# A nanobody at the helix and strand of a response regulator

A helix lying beside a β-strand poses a mixed problem in recognition. This site, on a response regulator from Enterobacterales, offers exposed backbone groups, nonpolar side chains and a border of charges, and a binder must cover the nonpolar parts without leaving polar groups buried and unpaired. Here a 125-residue nanobody is altered a few swaps at a time, and each candidate is compared with the parent sequence, the best design so far. All structures and binding outcomes are computed predictions, and none comes from an experiment.

Target: MNILLIEDETTKARKIINCLMESSEDNVIHTAKSVTSGIDAIHSDSFDLILLDMSLPTFDISKDEYGGKPQGFGGKEILREMLNYEMVTPVIVITAYEAFSENGDAGKVKEQTFNEIKEELELDYPTFYRGIVKYETIFNEWQNQLKTLIKLAE

Starting nanobody: QVQLVESGGGVVQTGDSLMLSCTVSGHTVSVLRVGWFRQTPRKQREFVAAILWVGGKAIYGNSVKGRFTVSRDNAKNMVYLRMNSLKPEDTAVYFCAVSNIVSLKDFPEDRYDYWGQGTQVTVSS

Folding the sequences together gives this model.
């Protein structure tokens, strides 16, 4: 499969890549580390699958620079871009975060649980959203969940 | 930015062995595949070998398979090309290059984002 991984955290990205390459040596994995580079990749190449982290900085971060902090739901900008351009490439979300924050009504910070995000993604992006996986560093069950979702999205 | 510096080139005899090194520095977190290429003045640049930064799996060009071995030391941010049973036809400038594409398939050189300056290998008959 030709896969785009949009993920800014190096250790997480490398574990996902290892999982994908163990699953199939024929996989080709492109990477992007920010909202901007993820959008550029989506418009520049054709993919069979997108793996998306929701917590992304706006721009790529160099070794010695501050990048912007992740925007809580920076990955939603990528989903909105896909919706606006009527893209249908399957998307699987892989996130470590149990609660997500974004600006809500009246300037309040809105927190969403994992289940609330899952329900929102199913409602708002049904044409390309194909599931969500909770990433964990200690347990590897997320790898089996990811492999199952990839099979269903084929 | 990623910077690449090749070393270990030189003049050797047919049948000798030589090891090239590629030191990778700068924004190394974006490095996922390191490739070796070689160039003669009259030919197009030829793919030699590549190694995945994650997992360490490697691929080889047909002309070097069985003679060359690529390896990596992630702690030192180094990639090596061990060249055995060298032939005059192996005479070239050798370049390392990095990509953020993970694949065990060969892909065009324009998919490599950063390139070293190159190191000359000359194999005398």
């Amino acid at each position: 499969m030709n896969i785009l991984l949009i993920e800014d955290e190096t250790t997480k990205a490398r574990k996902i890549i290892n999982c994908l390459m163990e699953s199939s040596e024929d996989n080709v994995i492109h990477t992007a580390k920010s909202v901007t580079s993820g959008i550029d990749a989506i418009h520049s190449d054709s993919f069979d699958l997108i793996l998306l982290d929701m917590s992304l900085p706006t721009f790529d971060i160099s070794k010695d620079e501050y990048g912007g902090k992740p925007q809580g739901f920076g990955g939603k900008e990528i989903l909105r871009e896909m919706l606006n351009y009527e893209m249908v490439t399957p998307v699987i979300v892989i996130t470590a975060y149990e609660a997500f924050s974004e600006n809500g009504d009246a300037g309040k910070v809105k927190e969403q649980t994992f289940n609330e995000i899952k329900e929102e993604l199913e409602l708002d992006y049904p044409t390309f959203y194909r599931g969500i996986v909770k990433y964990e560093t200690i347990f590897n069950e997320w790898q089996n969940q990811l492999k199952t979702l990839i099979k269903l999205a084929e | 930015q990623v910077q690449l510096v090749e070393s270990g080139g030189g003049v050797v005899q047919t049948g000798d062995s030589l090891m090239l090194s590629c030191t990778v520095s700068g924004h190394t977190v974006s490095v996922l595949r390191v490739g070796w290429f070689r160039q003669t003045p009259r030919k197009q640049r030829e793919f030699v070998a590549a190694i995945l930064w994650v997992g360490g799996k490697a691929i080889y060009g047909n002309s070097v398979k069985g003679r060359f071995t690529v390896s990596r030391d992630n702690a030192k941010n180094m990639v090596y090309l061990r060249m055995n049973s060298l032939k005059p036809e192996d005479t070239a400038v050798y370049f390392c290059a990095v990509s953020n594409i993970v694949s065990l398939k060969d892909f065009p050189e324009d998919r490599y984002d950063y390139w070293g300056q190159g190191t000359q290998v000359t194999v005398s008959s």

Numbering is sequential along each chain, not by an antibody scheme. Residues belong to the binder unless marked as the target's.

## CDR3 and CDR1 along the strand

The first candidate is His27Asn + Ser103Gly + Leu104Ile. His27 rests on target Ser62, Ser103 on target Val28, and Leu104 on target Met21 and Glu25. With these swaps, the binder is predicted to hold the target far less firmly. No reliable binding geometry emerges. Glycine may loosen CDR3, and isoleucine's branch may fit poorly where leucine lay, but the effects cannot be separated.

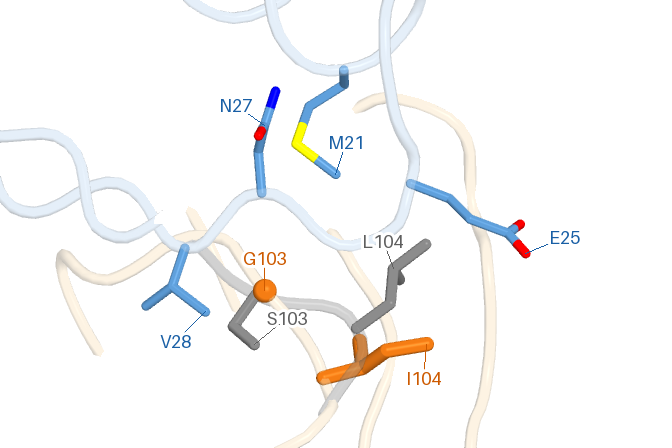
Leu104Ile and Ser103Gly near target Met21, Glu25 and Val28, with old side chains gray, new ones orange and target residues blue. These views use one predicted model apiece and draw its polar contacts as dashes; only those that persist from model to model count as bonds in the text.

Val29Ile + Ser103Thr + Lys105Pro alters residues that lie against target Thr10, Val28 and Asp26, respectively. The computed verdict is strongly detrimental, and the model cannot place the binder with confidence. Proline removes a positive charge beside an aspartate and restricts the backbone, either of which could contribute.

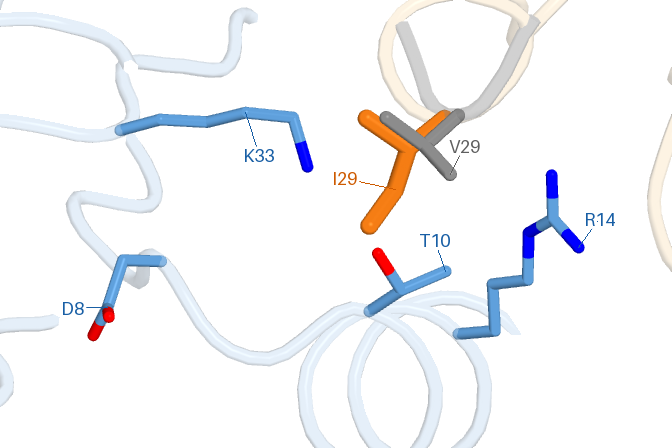
Val29Ile, overlaid on the parent's pose, near target Thr10, Arg14 and Lys33.

In Thr28Trp + Asn100Tyr + Val102Phe, the outgoing Thr28 grazes target Arg14, and Asn100 hydrogen-bonds through its backbone to target Thr31. Val102 packs against target Ile17, Met21 and Ile29, pairing backbones with the last. Predicted affinity turns out much lower. Phe102 keeps valine's contacts, but Tyr100 loses the hydrogen bond and only skims the strand, while Trp28 finds no lasting partner. The rings may be too bulky for close approach.

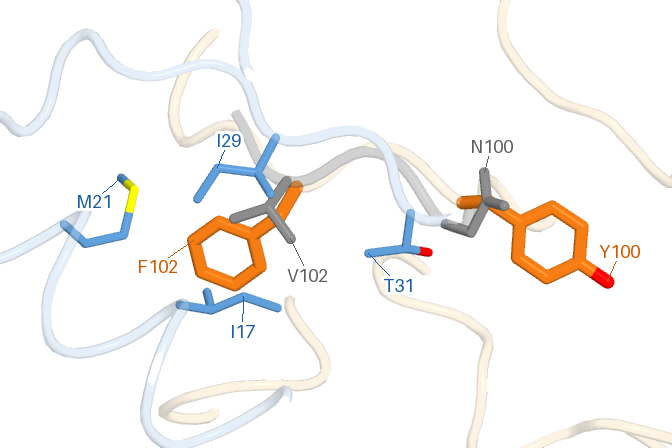
Val102Phe and Asn100Tyr beside target Ile17, Met21, Ile29 and Thr31.

Val29Ser + Leu32Tyr changes the CDR1 contacts with target Thr10 (from Val29) and target Ile17 and Thr31 (from Leu32). The target is expected to be bound better than by the parent, and both swaps are carried forward. The new residues keep those partners, while Val54 gains packing against target Ile17 and Lys57 against target Glu25. A smaller residue at 29 and a broader one at 32 may together seat the binder more snugly.

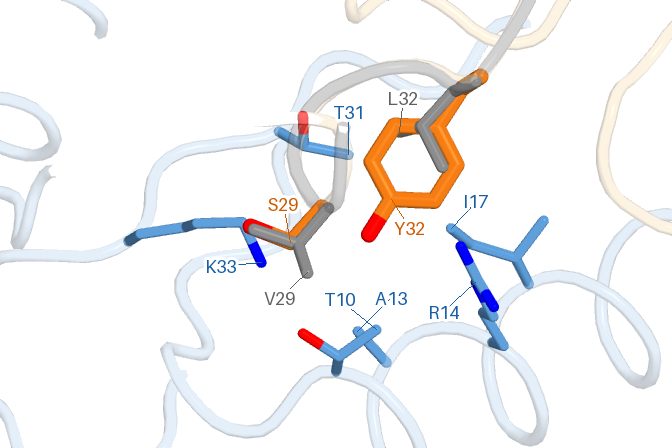
Leu32Tyr and Val29Ser facing target Thr10, Ile17 and Thr31.

Next comes Asn100Tyr + Ile101Leu. In the parent, Asn100 hydrogen-bonds with target Thr31, including its backbone, and Ile101 leans on target His30. This binder is predicted to underperform the parent by a wide margin, with no dependable pose. Both candidates bearing Tyr100 fare badly, suggesting a need for a compact polar residue, although neither tests it alone.

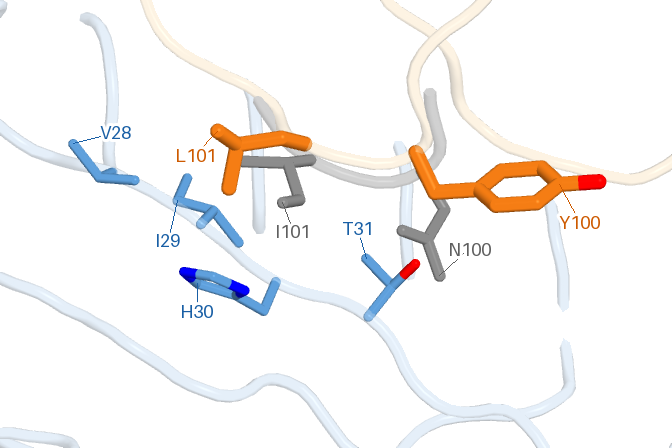
Ile101Leu and Asn100Tyr along target Ile29, His30 and Thr31.

Ser29Lys + Tyr32Arg puts positive charges where serine meets target Thr10 and tyrosine covers target Ile17 and Thr31. The modelled hold on the target is far weaker, and the binder's position becomes uncertain. Repulsion from the nearby target Arg14 and Lys33 is a plausible cause.

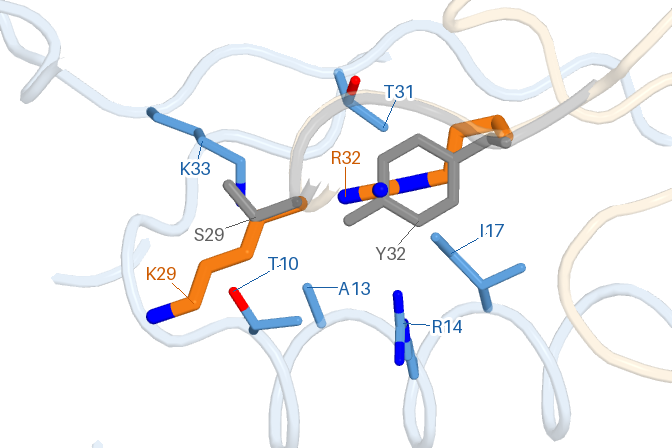
Tyr32Arg and Ser29Lys, overlaid on the parent's pose, near target Thr10, Arg14, Ile17 and Lys33.

## The edges of the footprint

Gly55Leu + Asp110Ser + Tyr112Phe replaces three residues with no persistent target contact. The predicted effect is detrimental. Leu55 reaches target Met21 and Lys105 gains a hydrogen bond to the backbone of target Asp26, while Lys57 loses its packing on target Glu25. Positions 110 and 112 stay clear of the target, and these contacts offer no clear explanation.

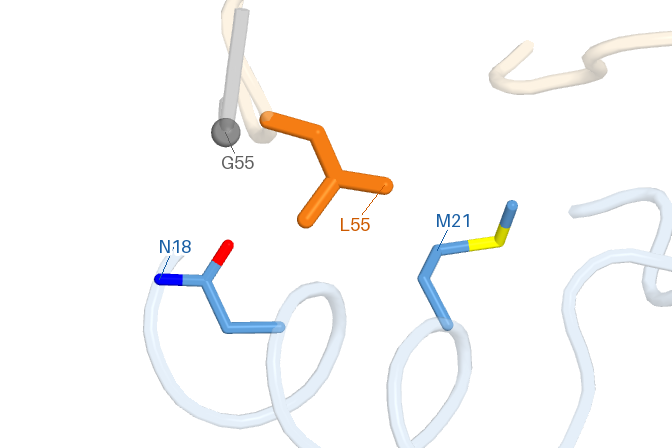
Gly55Leu near target Asn18 and Met21.

Gly26Leu + Ser29Ile + Ser30Lys enlarges three CDR1 residues. Gly26 and Ser30 only brush target Lys63 and Lys33, respectively, and Ser29 sits against target Thr10. Computed affinity falls steeply, and no convincing complex forms. Lys30 would bring like charges together, and isoleucine may crowd position 29.

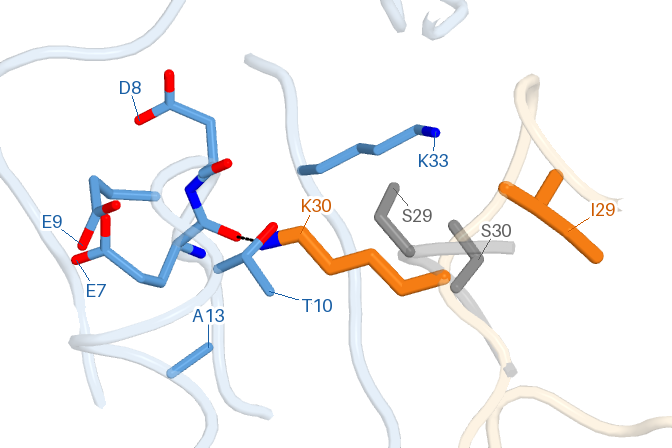
Ser30Lys and Ser29Ile near target Asp8, Thr10 and Lys33.

Gly26Leu + Ser30Lys + Leu104Ala revisits those two light contacts and shortens the leucine lying on target Met21 and Glu25. The target is expected to be bound far worse than by the parent. The pose is again unresolved. Alanine would leave the methionine less covered, though the repeated CDR1 swaps could equally be responsible.

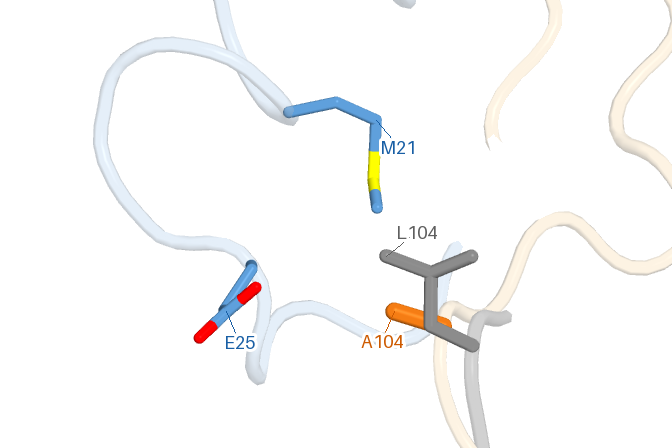
Leu104Ala opposite target Met21 and Glu25.

Tyr32Phe + Leu104Glu removes the hydroxyl from the ring on target Ile17 and Thr31, and makes the neighbor of target Met21 and Glu25 acidic. In the prediction, this binder falls far behind the parent and lacks a trustworthy pose. A carboxylate beside methionine and another glutamate seems the greater liability, but the hydroxyl may also matter.

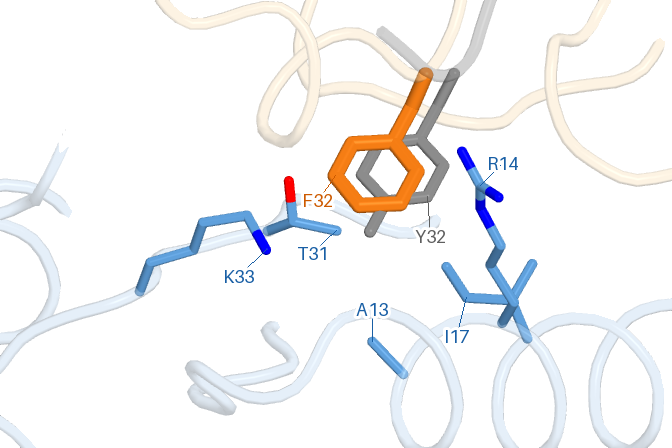
Tyr32Phe among target Arg14, Ile17, Thr31 and Lys33.

## CDR2, the helix and outlying positions

In Arg33Met + Val54Ser + Gly55Leu, only the outgoing Val54 has steady contacts, with target Arg14, Ile17 and Asn18. The binder is predicted to hold the target more firmly, and this candidate becomes the parent sequence. Ser54 stays against target Arg14 and hydrogen-bonds to target Asn18, Leu55 packs on target Asn18 and Glu22, and Met33 remains out of contact.

Elsewhere, the Thr28 backbone bonds to target Arg14, and Tyr32 packs on that arginine and hydrogen-bonds to target Lys33. Asn100 loses its bond to the backbone of target Thr31, and Arg111 its salt bridge to target Asp45. A better fit along the helix may outweigh these losses.

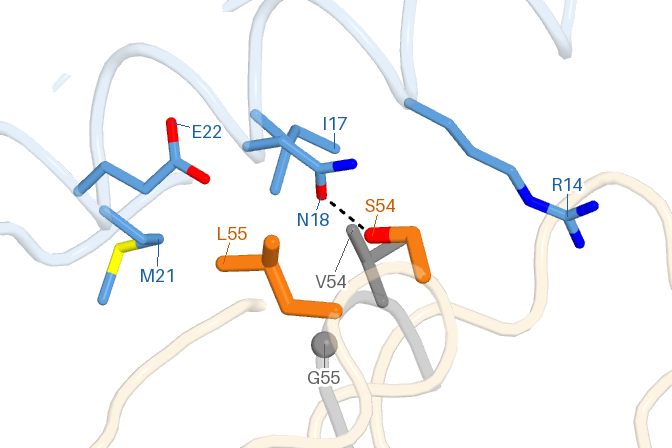
Val54Ser and Gly55Leu against target Arg14, Asn18 and Glu22.

Thr28Asn + Ser54Phe replaces the residues hydrogen-bonded to target Arg14 and Asn18, respectively. The computed verdict is essentially neutral, so the parent stays. Both bonds vanish, as do the contacts of Ser29 with target Thr10 and of Tyr32 with target Arg14 and Lys33. Phe54 lies against target Arg14, and Ser30 bonds to target Lys33. These contacts may compensate, and the serine's bond at 54 appears dispensable.

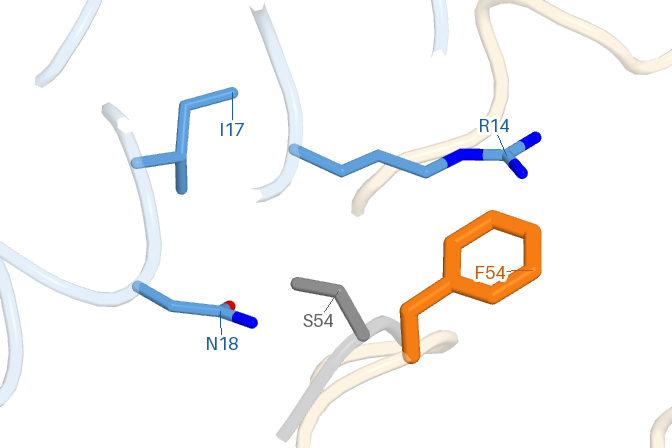
Ser54Phe beside target Arg14, Ile17 and Asn18.

Asp110Ser + Tyr112Phe returns on its own, at two positions lacking steady target contact. Predicted affinity turns out lower. Neither new residue engages the target, yet Thr28 loses its bond to target Arg14 and Lys57 its packing on target Glu25. Lys105 trades a hydrogen bond to the backbone of target Asp26 for a salt bridge. An indirect effect on CDR3 shape is possible, and this pair could explain the earlier setback alongside Gly55Leu.

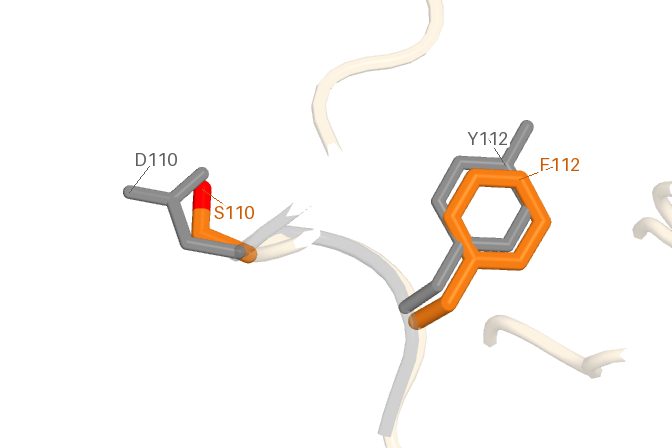
Asp110Ser and Tyr112Phe, with no target residue near enough to be drawn.

Ser54Thr + Leu55Gly alters the serine touching target Arg14 and Asn18 and the leucine covering target Asn18 and Glu22. The target is expected to be bound worse than by the parent. Thr54 still meets target Arg14, now joined by Trp53, but lacks the hydrogen bond, and Gly55 scarcely reaches target Asn18. Since the Phe54 candidate loses that bond without penalty, the missing leucine is the likelier cause.

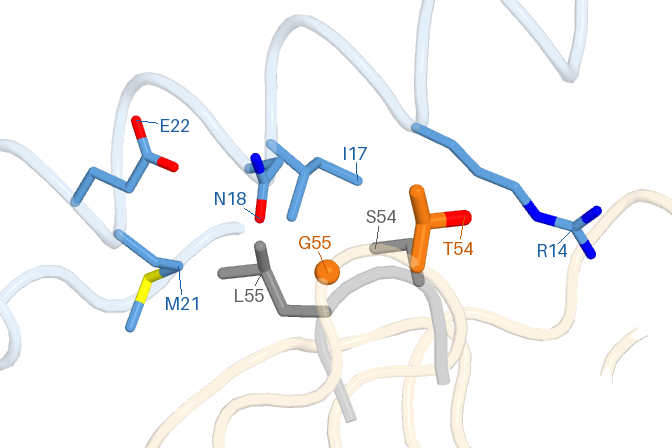
Ser54Thr and Leu55Gly along target Arg14, Asn18 and Glu22.

In Leu52Ile + Leu55Arg + Lys57Tyr, the outgoing residues pack on target Met21, cover target Asn18 and Glu22, and form a salt bridge with target Glu25, respectively. This binder is predicted to underperform the parent greatly. Ile52 and Arg55 keep the packing, and Arg55 adds a salt bridge to target Glu22, but Tyr57 only grazes target Met21 and Glu22. The new ion pair apparently cannot replace the one lost at target Glu25.

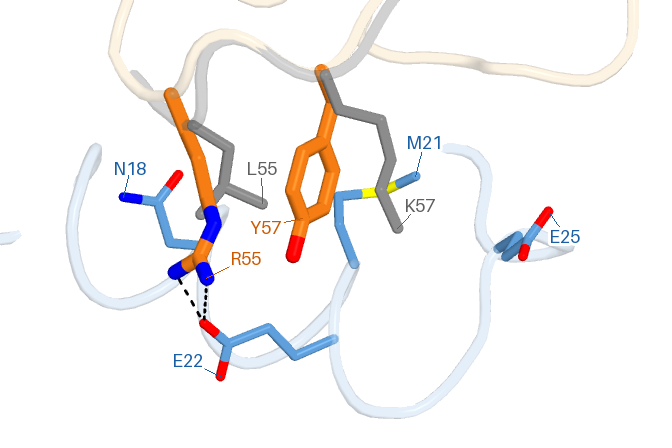
Leu55Arg and Lys57Tyr near target Met21, Glu22 and Glu25.

Val34Ala + Trp53Leu + Asp110Ser involves just one faint contact, between Trp53 and target Arg14. The modelled hold on the target is firmer, and all three swaps are kept. None of the new residues touches the target steadily, and Thr28 loses its bond to target Arg14, so contacts do not explain the gain. Ser110's presence here casts suspicion on Tyr112Phe in the earlier losses.

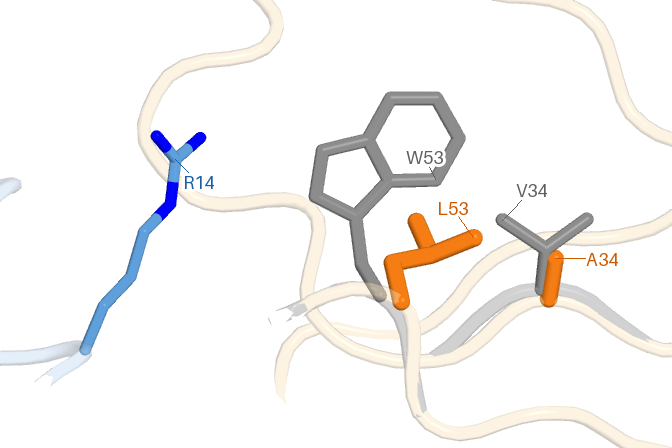
Trp53Leu and Val34Ala, with target Arg14.

## The assembled interface

The best design carries Val29Ser + Leu32Tyr + Arg33Met + Val34Ala + Trp53Leu + Val54Ser + Gly55Leu + Asp110Ser. It is predicted to bind far better than the starting nanobody, with a confidently modelled interface.

Final nanobody: QVQLVESGGGVVQTGDSLMLSCTVSGHTSSVYMAGWFRQTPRKQREFVAAILLSLGKAIYGNSVKGRFTVSRDNAKNMVYLRMNSLKPEDTAVYFCAVSNIVSLKDFPESRYDYWGQGTQVTVSS

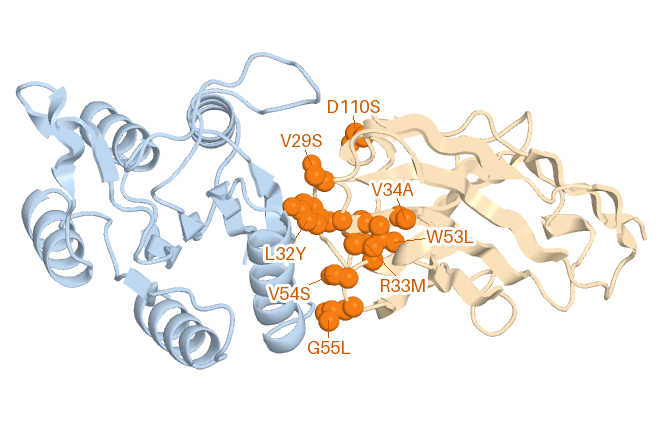
The final complex, with the target pale blue, the binder pale orange and side chains that differ from the start as orange spheres.

Although no swap is tested singly, the predictions favor leaving CDR3 residues 100 to 105 intact. Compact Asn100 bonds through its backbone to target Thr31, while Ile101 and Ser103 rest on target His30 and Val28. Val102 pairs backbones with target Ile29 and, with Leu104 and Leu52, supplies aliphatic cover for target Ile17 and Met21. Lys57 and Lys105 offer positive charges to target Glu25 and Asp26.

Along the helix, the predictions favor small Ser29 at target Thr10, aromatic Tyr32 across target Arg14, Ile17 and Thr31, and Leu55 against target Asn18 and Glu22. Position 54 appears to accept either serine or phenylalanine. They disfavor designs that add bulk at 29 or 100, bring positive CDR1 charges near target Arg14 and Lys33, replace Leu104 or Lys57, or remove the hydroxyl of Tyr112.